# Mutating a nanobody against CheW

The target is the chemotaxis protein CheW from Spirochaetota: MSTDAENQYVAFKLGNEEYGVKILSVQEIYSLPVLTRIPNTPPFIKGVINLRGDVIPIIDLRTKFNMEHQETGKNSVIIVAKTGAEEKNLKTIGMVVDTVSDVLTFSRDNIQDMPEFSSGINTRYIEKMGKIGDRLVILLNLEKLLSLEELTQIDSISRK

The starting binder is a nanobody, numbered sequentially along its chain: QVQLQESGGGLVQPGGSLRLSCAASGSISDFLLMGWYRQAPGKQREQVATIFSGGITLYADSVKGRFTISRDNAKNTVYLQMNSLKPEDTAVYYCNAIPSRSSYRGGESWGQGTQVTVSS

The two are predicted to dock like this:
């Protein structure tokens, strides 16, 4: 039996960059549905969806990463995943991405820490890079993706 | 742990077609993904095709346009339709599944594999 699931990542694209999240944190992946907008939410909240009775906030990763805004394409995807530091208090979120590109396995031999040459940018959720051939995949730490303040805001949105 | 049982492998001539089936012992709607990998002699196991719970599919570049992954939730079965087969497609094909709510203890399931041989 393979033990690769703990080292597997769903790879996805935002523009020309490739990112990954641990596959064991991912619950569902499907095409971007019509979102329900919620007024007075933080800018990185694109809206919400109803997933089998649960209200799931949808995160605009470009806004969260302070990247140049681009309109979502017809092939945009939502990755539904668990985030947070405590296993008993994990939050379910959706992340809008441009496309899902791969399911990749990384080991110690092809994972490395982010280069120290990165200047003064808050990268708490971008800790490691995976390398396969010429591809560099930025591995997101979903436990650190949202601050405690942002998690509190998410709680206020998830159910009314 | 869910059990996976593959079928449909065999010997086929270049240009031919073959359909692999992977039957799951439980509901496949509970999986994040199911997919097919293959391993040729002397090579590492490689991804062939993946289908996610929401219907999104992925294919290796070497099979794109020739292979189609699909599923039948009522039969708890995932299929791999392989058309325009080439000798390079010769391998043992493995079905796998990853539950959407698996723990860090590893919830991935694998079948025993089915041999596909493409030769004239």
């Amino acid at each position: 039996m393979s033990t690769d699931a703990e080292n597997q990542y769903v790879a996805f694209k935002l523009g020309n960059e490739e990112y990954g999240v641990k596959i064991l944190s991912v619950q569902e992946i499907y095409s971007l549905p019509v979102l329900t907008r919620i007024p007075n939410t933080p800018p990185f909240i694109k809206g919400v969806i109803n997933l089998r009775g649960d209200v799931i906030p949808i995160i605009d990763l470009r806004t969260k990463f302070n990247m140049e805004h681009q309109e979502t394409g017809k092939n945009s995807v939502i990755i539904v995943a668990k985030t947070g530091a405590e296993e008993k208090n994990l939050k379910t979120i959706g992340m809008v991405v441009d496309t899902v590109s791969d399911v990749l396995t990384f080991s110690r031999d092809n994972i490395q820490d982010m280069p120290e040459f990165s200047s003064g940018i808050n990268t708490r959720y971008i800790e490691k890079m995976g390398k396969i051939g010429d591809r560099l995949v930025i591995l997101l730490n979903l436990e650190k993706l949202l601050s405690l303040e942002e998690l509190t805001q998410i709680d206020s949105i998830s159910r009314k | 742990q869910v059990q996976l049982q593959e079928s449909g492998g065999g010997l086929v001539q270049p240009g031919g077609s073959l359909r692999l089936s992977c039957a799951a012992s439980g509901s496949i709607s509970d999986f994040l993904l199911m997919g097919w990998y293959r391993q040729a002699p002397g090579k590492q196991r490689e991804q062939v095709a993946t289908i996610f719970s929401g219907g999104i599919t992925l294919y290796a570049d070497s099979v794109k346009g020739r292979f189609t992954i699909s599923r039948d939730n009522a039969k708890n079965t995932v299929y791999l339709q392989m058309n325009s087969l080439k000798p390079e497609d010769t391998a043992v094909y493995y079905c796998n599944a990853i539950p959407s709510r698996s723990s860090y203890r590893g919830g991935e399931s694998w079948g025993q594999g089915t041999q596909v041989t493409v030769s004239s």

Every structure and every change in binding described here is a computed prediction, and none has been checked by measurement.

## 1. S103->N

Set against the starting design, S103->N is predicted to match it. The binder's S103, in CDR3, only grazes the target's L24, and asparagine makes no lasting contact at all. Exchanging small polar side chains at the edge of an interface often matters little. The serine stays.

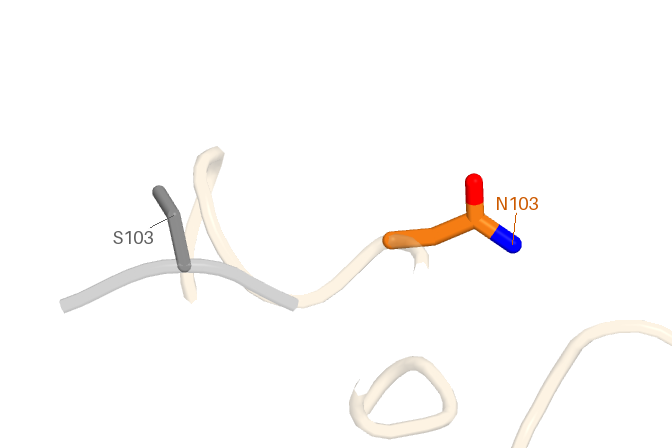
S103->N, with the old binder laid onto the new pose and no target residue near enough to draw; close-ups show the old side chain in gray, the new one in orange and target residues in blue. Each close-up shows one of several predicted models, with close polar atoms joined by dashes; a bond that most other predictions lack is treated as absent in the text.

## 2. L32->F

For L32->F, the predicted consequence is that binding worsens. The binder's L32, in CDR1, rests against the target's I23, V26 and E28. Phenylalanine keeps those partners and also reaches V10, Q27 and I29, so the contacts alone do not explain the loss. Perhaps a rigid ring fits this surface less comfortably than a branched aliphatic chain. Touching more of the target need not mean fitting it better, and leucine is kept.

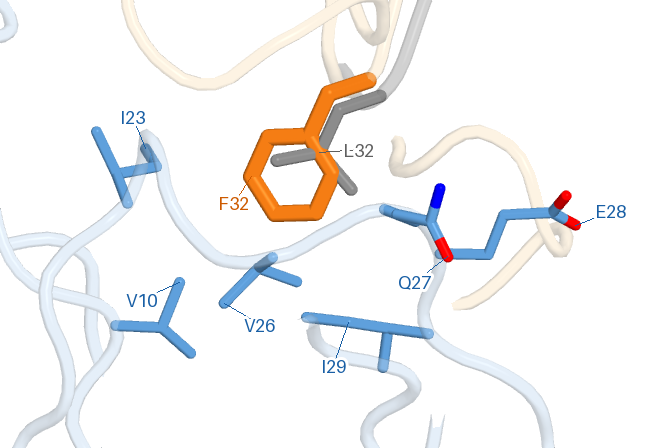
L32->F beside the target's V10, I23, V26, Q27, E28 and I29.

## 3. L32->G

My read of the prediction for L32->G is a large loss in affinity. Glycine removes the side chain that covered the target's I23 and V26, and the complex can no longer be modelled with confidence. We therefore cannot interpret new contacts, but lost hydrophobic packing and a floppier CDR1 are both plausible causes. Leucine remains.

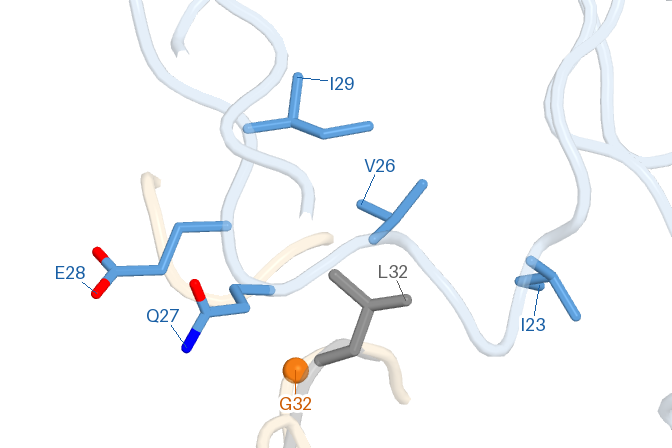
L32->G with the target's I23, V26, Q27, E28 and I29.

## 4. I56->Y and E108->S

Together, I56->Y and E108->S are expected to favor complex formation. In the binder's CDR2, I56 lies against the target's I29, Y30 and V77. Tyrosine gives up Y30 but packs against I29, V77 and V100, and it hydrogen bonds to T99 and the backbone of V100. A ring tipped with a hydroxyl suits a place where nonpolar side chains adjoin polar groups.

In CDR3, the binder's E108 only brushes the target's N-terminal segment, including the acidic D4. Serine has no steady partner here, though removing the negative charge may help. Elsewhere, the binder's R101 gains a hydrogen bond to the backbone of the target's L24, and the binder's Y104 settles against A5 and E6. Meanwhile, the binder's L32 leaves the target's E28, F52 leaves V100, and G54 loses its backbone hydrogen bond with I29.

We cannot divide the credit between the mutations. Both are carried forward in what is now the best design so far.

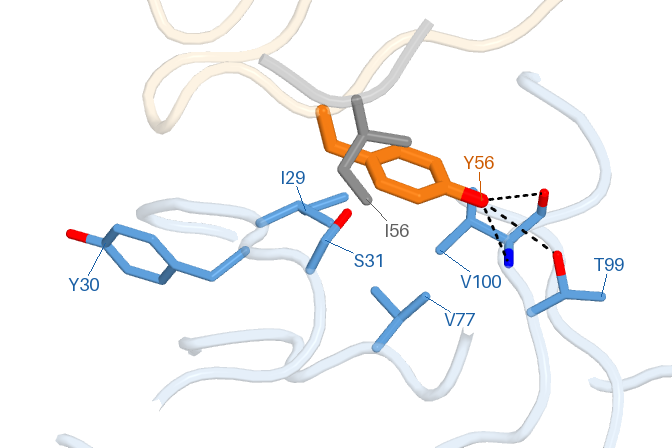
I56->Y among the target's I29, Y30, S31, V77, T99 and V100.

## 5. L58->V and G107->E

The model says L58->V with G107->E weakens the interface. The binder's L58, in CDR2, spans the target's V100, S101 and D102, whereas the shorter valine reaches only V100. In CDR3, G107 skims the target's T3 and A5, and glutamate skims only T3 while adding negative charge near an acidic segment.

The binder's Q47 picks up the target's D102. However, the binder's R101 loses its salt bridge with E87 and its hydrogen bond to the L24 backbone, and Y104 comes away from A5. Either mutation could be responsible, and neither is kept.

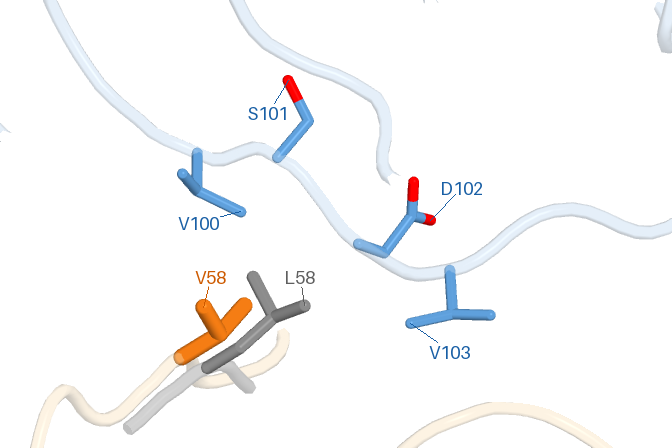
L58->V along the target's V100, S101, D102 and V103.

## 6. Y104->I

Compared with the best design so far, Y104->I is predicted to underperform. The binder's Y104, in CDR3, packs against the target's A5, E6 and L24, and isoleucine holds none of them steadily. The binder's F52 also loses touch with the target's V103. Hydrophobicity alone seems insufficient at position 104, so tyrosine stays.

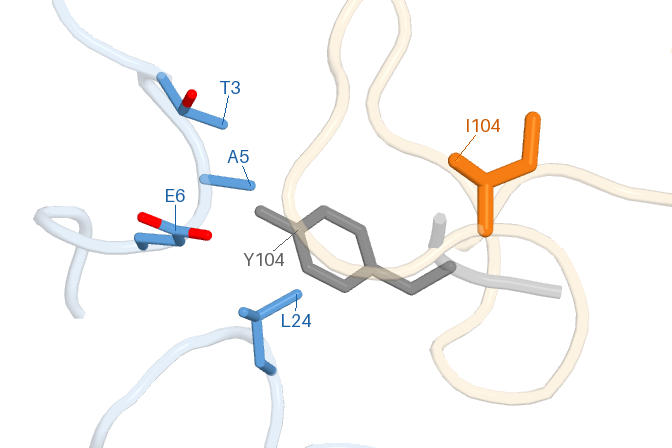
Y104->I near the target's T3, A5, E6 and L24.

## 7. Y104->R

With Y104->R, computed binding worsens. Arginine is long and could in principle pair with the target's E6, yet it finds no stable partner, and the binder's F52 again loses the target's V103. Since both a hydrophobic and a charged replacement shed the same contacts, the broad, flat ring is probably what this surface favors. Tyrosine is retained.

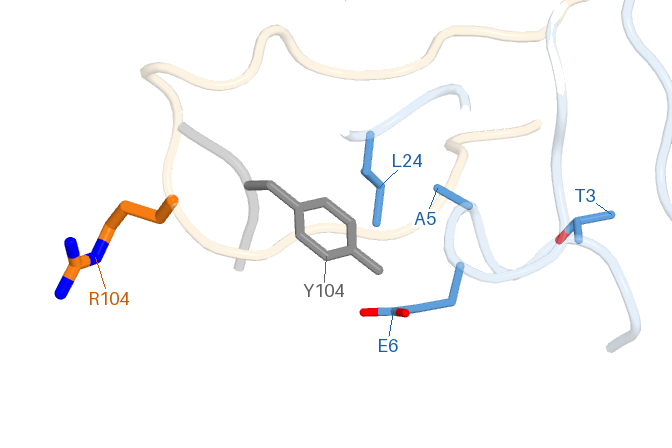
Y104->R near the target's T3, A5, E6 and L24.

## 8. F52->S

I read F52->S as a probable large drop in predicted affinity. The binder's F52, in CDR2, covers the target's I29 and V103. Serine still touches I29 and hydrogen bonds to its backbone, but cannot reach V103. The binder's L32 also shifts from the target's Q27 to E28, and Y104 loses E6.

A new hydrogen bond seems poor payment for uncovering a hydrophobic patch, especially as the groups involved could already bond to water. Phenylalanine stays.

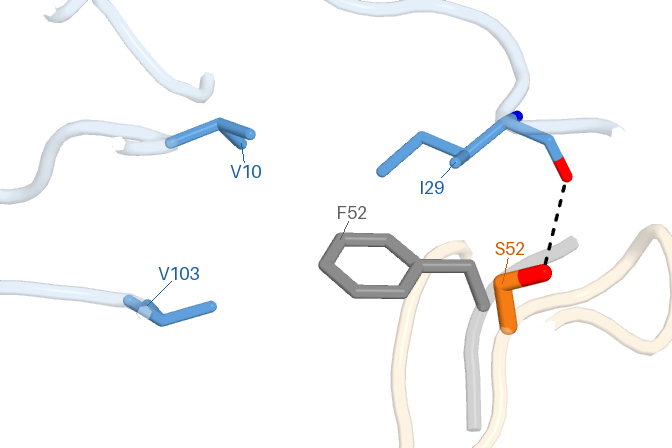
F52->S facing the target's V10, I29 and V103.

## 9. S53->N

S53->N is expected to leave complex formation about unaffected. The binder's S53, in CDR2, makes a backbone-to-backbone hydrogen bond with the target's I29. Asparagine instead leans on E28, while the binder's L32 loses the target's Q27. The gains and losses may simply cancel, and the mutation is not adopted.

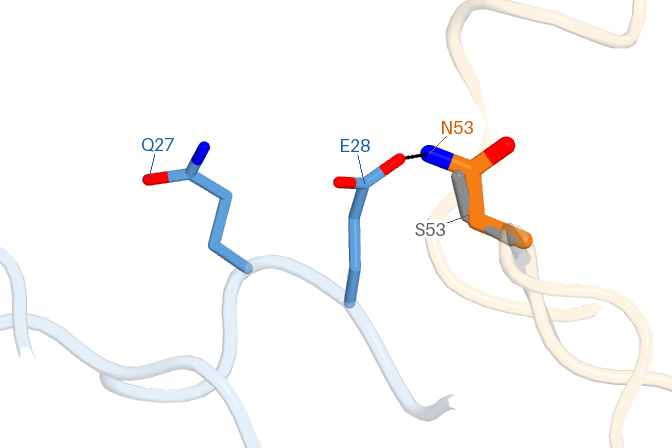
S53->N next to the target's Q27 and E28.

## 10. S100->L

According to the model, S100->L strengthens the interface. The binder's S100, in CDR3, has no regular partner, whereas leucine packs against the target's Q27. Glutamine ends in a polar group, but its methylene carbons offer a surface that leucine can cover. This packing apparently outweighs the loss of the hydrogen bond from the binder's R101 to the target's L24 backbone. L100 joins the best design so far.

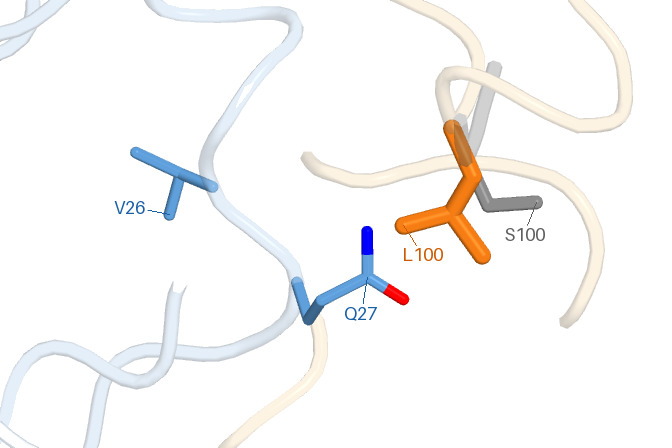
S100->L beside the target's V26 and Q27.

## 11. S53->R

S53->R is predicted to outperform the best design so far. In that design, the binder's S53 hydrogen bonds to the backbone of the target's Q27. Arginine instead lies along the target's E28, forms a salt bridge with it, and makes a backbone-to-backbone hydrogen bond with I29.

The possible costs are that its positive charge approaches the target's R52 and that the binder's I98 loses its packing against I23. Asparagine also touched E28 without a gain, which suggests that length, charge or the backbone pairing makes the difference. R53 is carried forward.

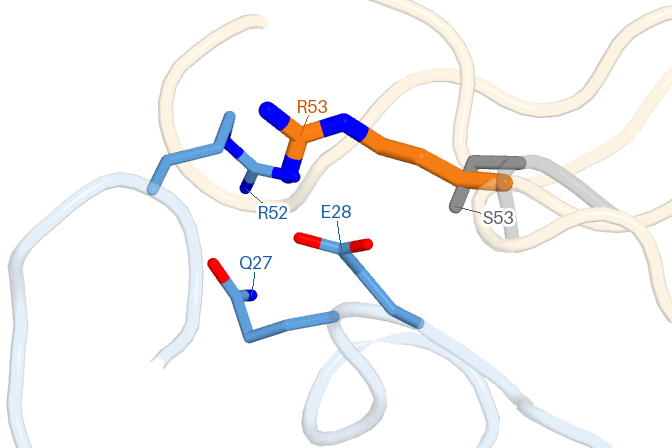
S53->R with the target's Q27, E28 and R52.

## 12. L32->Y

The computed consequence of L32->Y is much worse binding. Tyrosine touches the same target residues as leucine, I23, V26 and Q27, but changes appear in CDR2. There the binder's F52 loses the target's V103, and R53 loses its backbone bond with I29. The bulkier ring may push the neighboring loop out of position. With both aromatic replacements and glycine faring worse, position 32 appears to need a medium-sized side chain, and leucine stays.

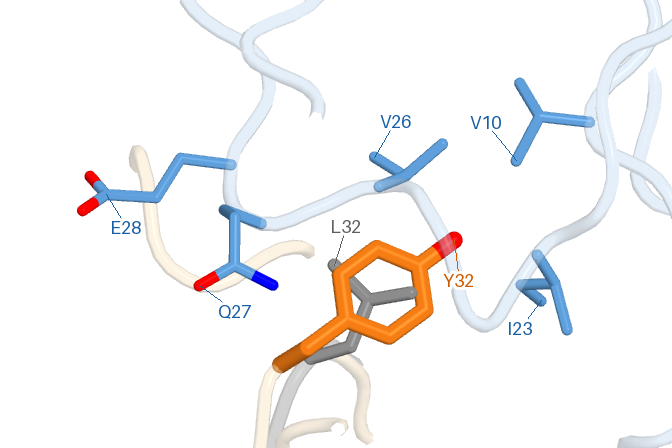
L32->Y against the target's V10, I23, V26, Q27 and E28.

## 13. R53->K

For R53->K, I read the prediction as probably no real difference in affinity. Lysine keeps the packing against the target's E28 and the backbone bond with I29, and it too sits near the target's R52. The salt bridge disappears without evident cost, so that particular bond is unlikely to explain step 11 alone. What the two residues share is a long, positively charged side chain. Arginine is kept.

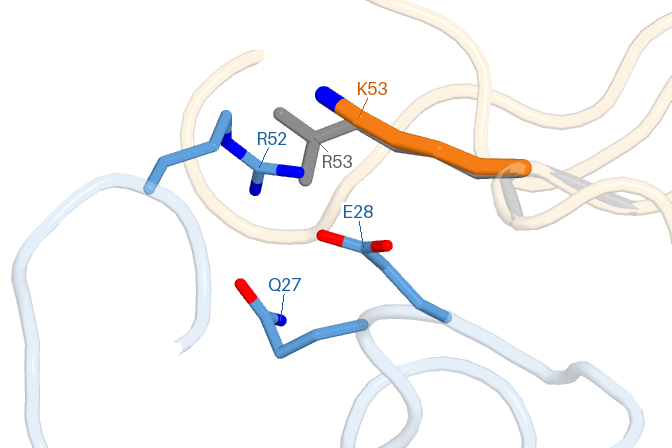
R53->K with the target's Q27, E28 and R52.

## 14. R53->S and Y56->I

R53->S with Y56->I is expected to strongly disfavor complex formation. Both mutations restore starting residues. The binder's S53 hardly reaches the target's Q27 and E28. Its I56 packs against the target's I29, Y30, S31 and V77, but lacks tyrosine's hydrogen bonds to T99 and V100. Neither position retains its backbone bond with I29.

The binder's F52 regains the target's V100 and I98 regains I23, while L32 loses Q27. The result fits the idea that both R53 and Y56 matter, although it does not isolate either. Neither reversal is kept.

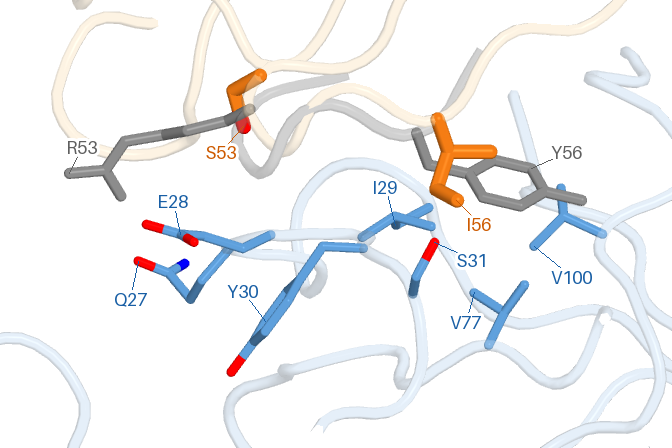
Y56->I and R53->S with the target's Q27, E28, I29, Y30, S31, V77 and V100.

## 15. R53->S and I98->L

The model says R53->S with I98->L greatly weakens the interface. The binder's S53 gives up arginine's contacts with the target's E28 and I29 for a hydrogen bond to the Q27 backbone. In CDR3, the binder's I98 only grazes the target's A5, Q8 and I23, while leucine packs against I23. Step 11 suggests that losing arginine contributes, but leucine is never tested alone and may share the blame. Neither mutation is adopted.

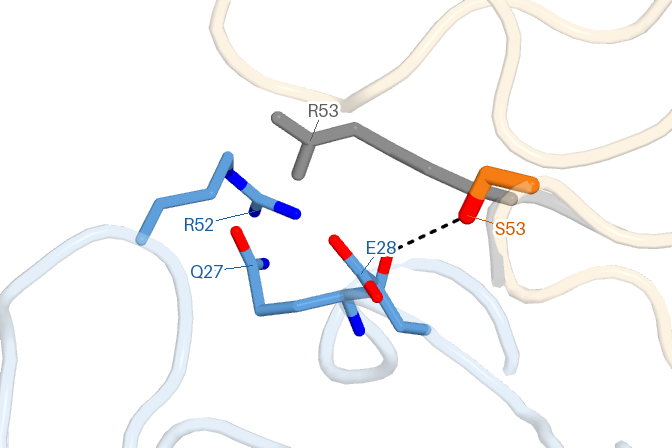
R53->S next to the target's Q27, E28 and R52.

## What CheW wants from a binder

The best design overall comes from step 11. It carries S53->R, I56->Y, S100->L and E108->S, has a confidently modelled interface, and is predicted to bind far better than the starting nanobody.

Its sequence is: QVQLQESGGGLVQPGGSLRLSCAASGSISDFLLMGWYRQAPGKQREQVATIFRGGYTLYADSVKGRFTISRDNAKNTVYLQMNSLKPEDTAVYYCNAIPLRSSYRGGSSWGQGTQVTVSS

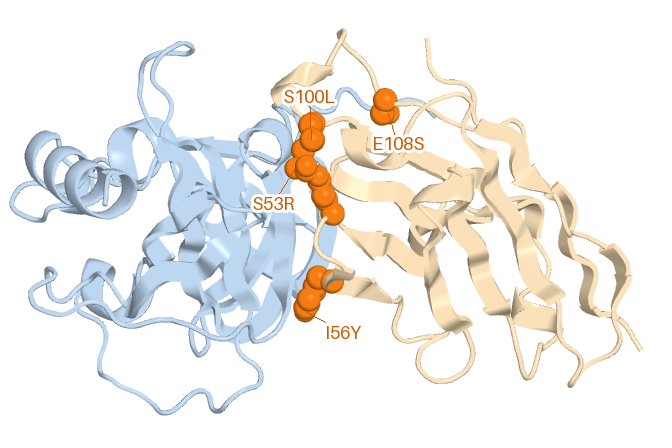
The final complex, with the target in pale blue, the binder in pale orange and side chains that differ from the start as orange spheres.

The predictions favor a binder whose CDR2 lies along the target's strand residues E28 and I29. The binder needs a large hydrophobic side chain at 52, here phenylalanine over the target's V10, I29 and V103, and arginine or lysine at 53 beside E28. Tyrosine at 56 combines packing with hydrogen bonds to the target's T99 and V100, and leucine at 58 spans V100 to D102, though neither is tested alone.

Outside CDR2, the predictions favor leucine at 32 against the target's I23 and V26, leucine at 100 against Q27, and tyrosine at 104 across A5, E6 and L24. The binder's R101 and S108 add modelled polar contacts with the target's E87 and T3 backbone, respectively, but their separate value is unknown.

The changes to avoid, by these predictions, are an aromatic ring or glycine at binder position 32, a small polar residue at 52, a return to serine at 53, isoleucine or arginine at 104, and shortening 58 while adding an acid at 107.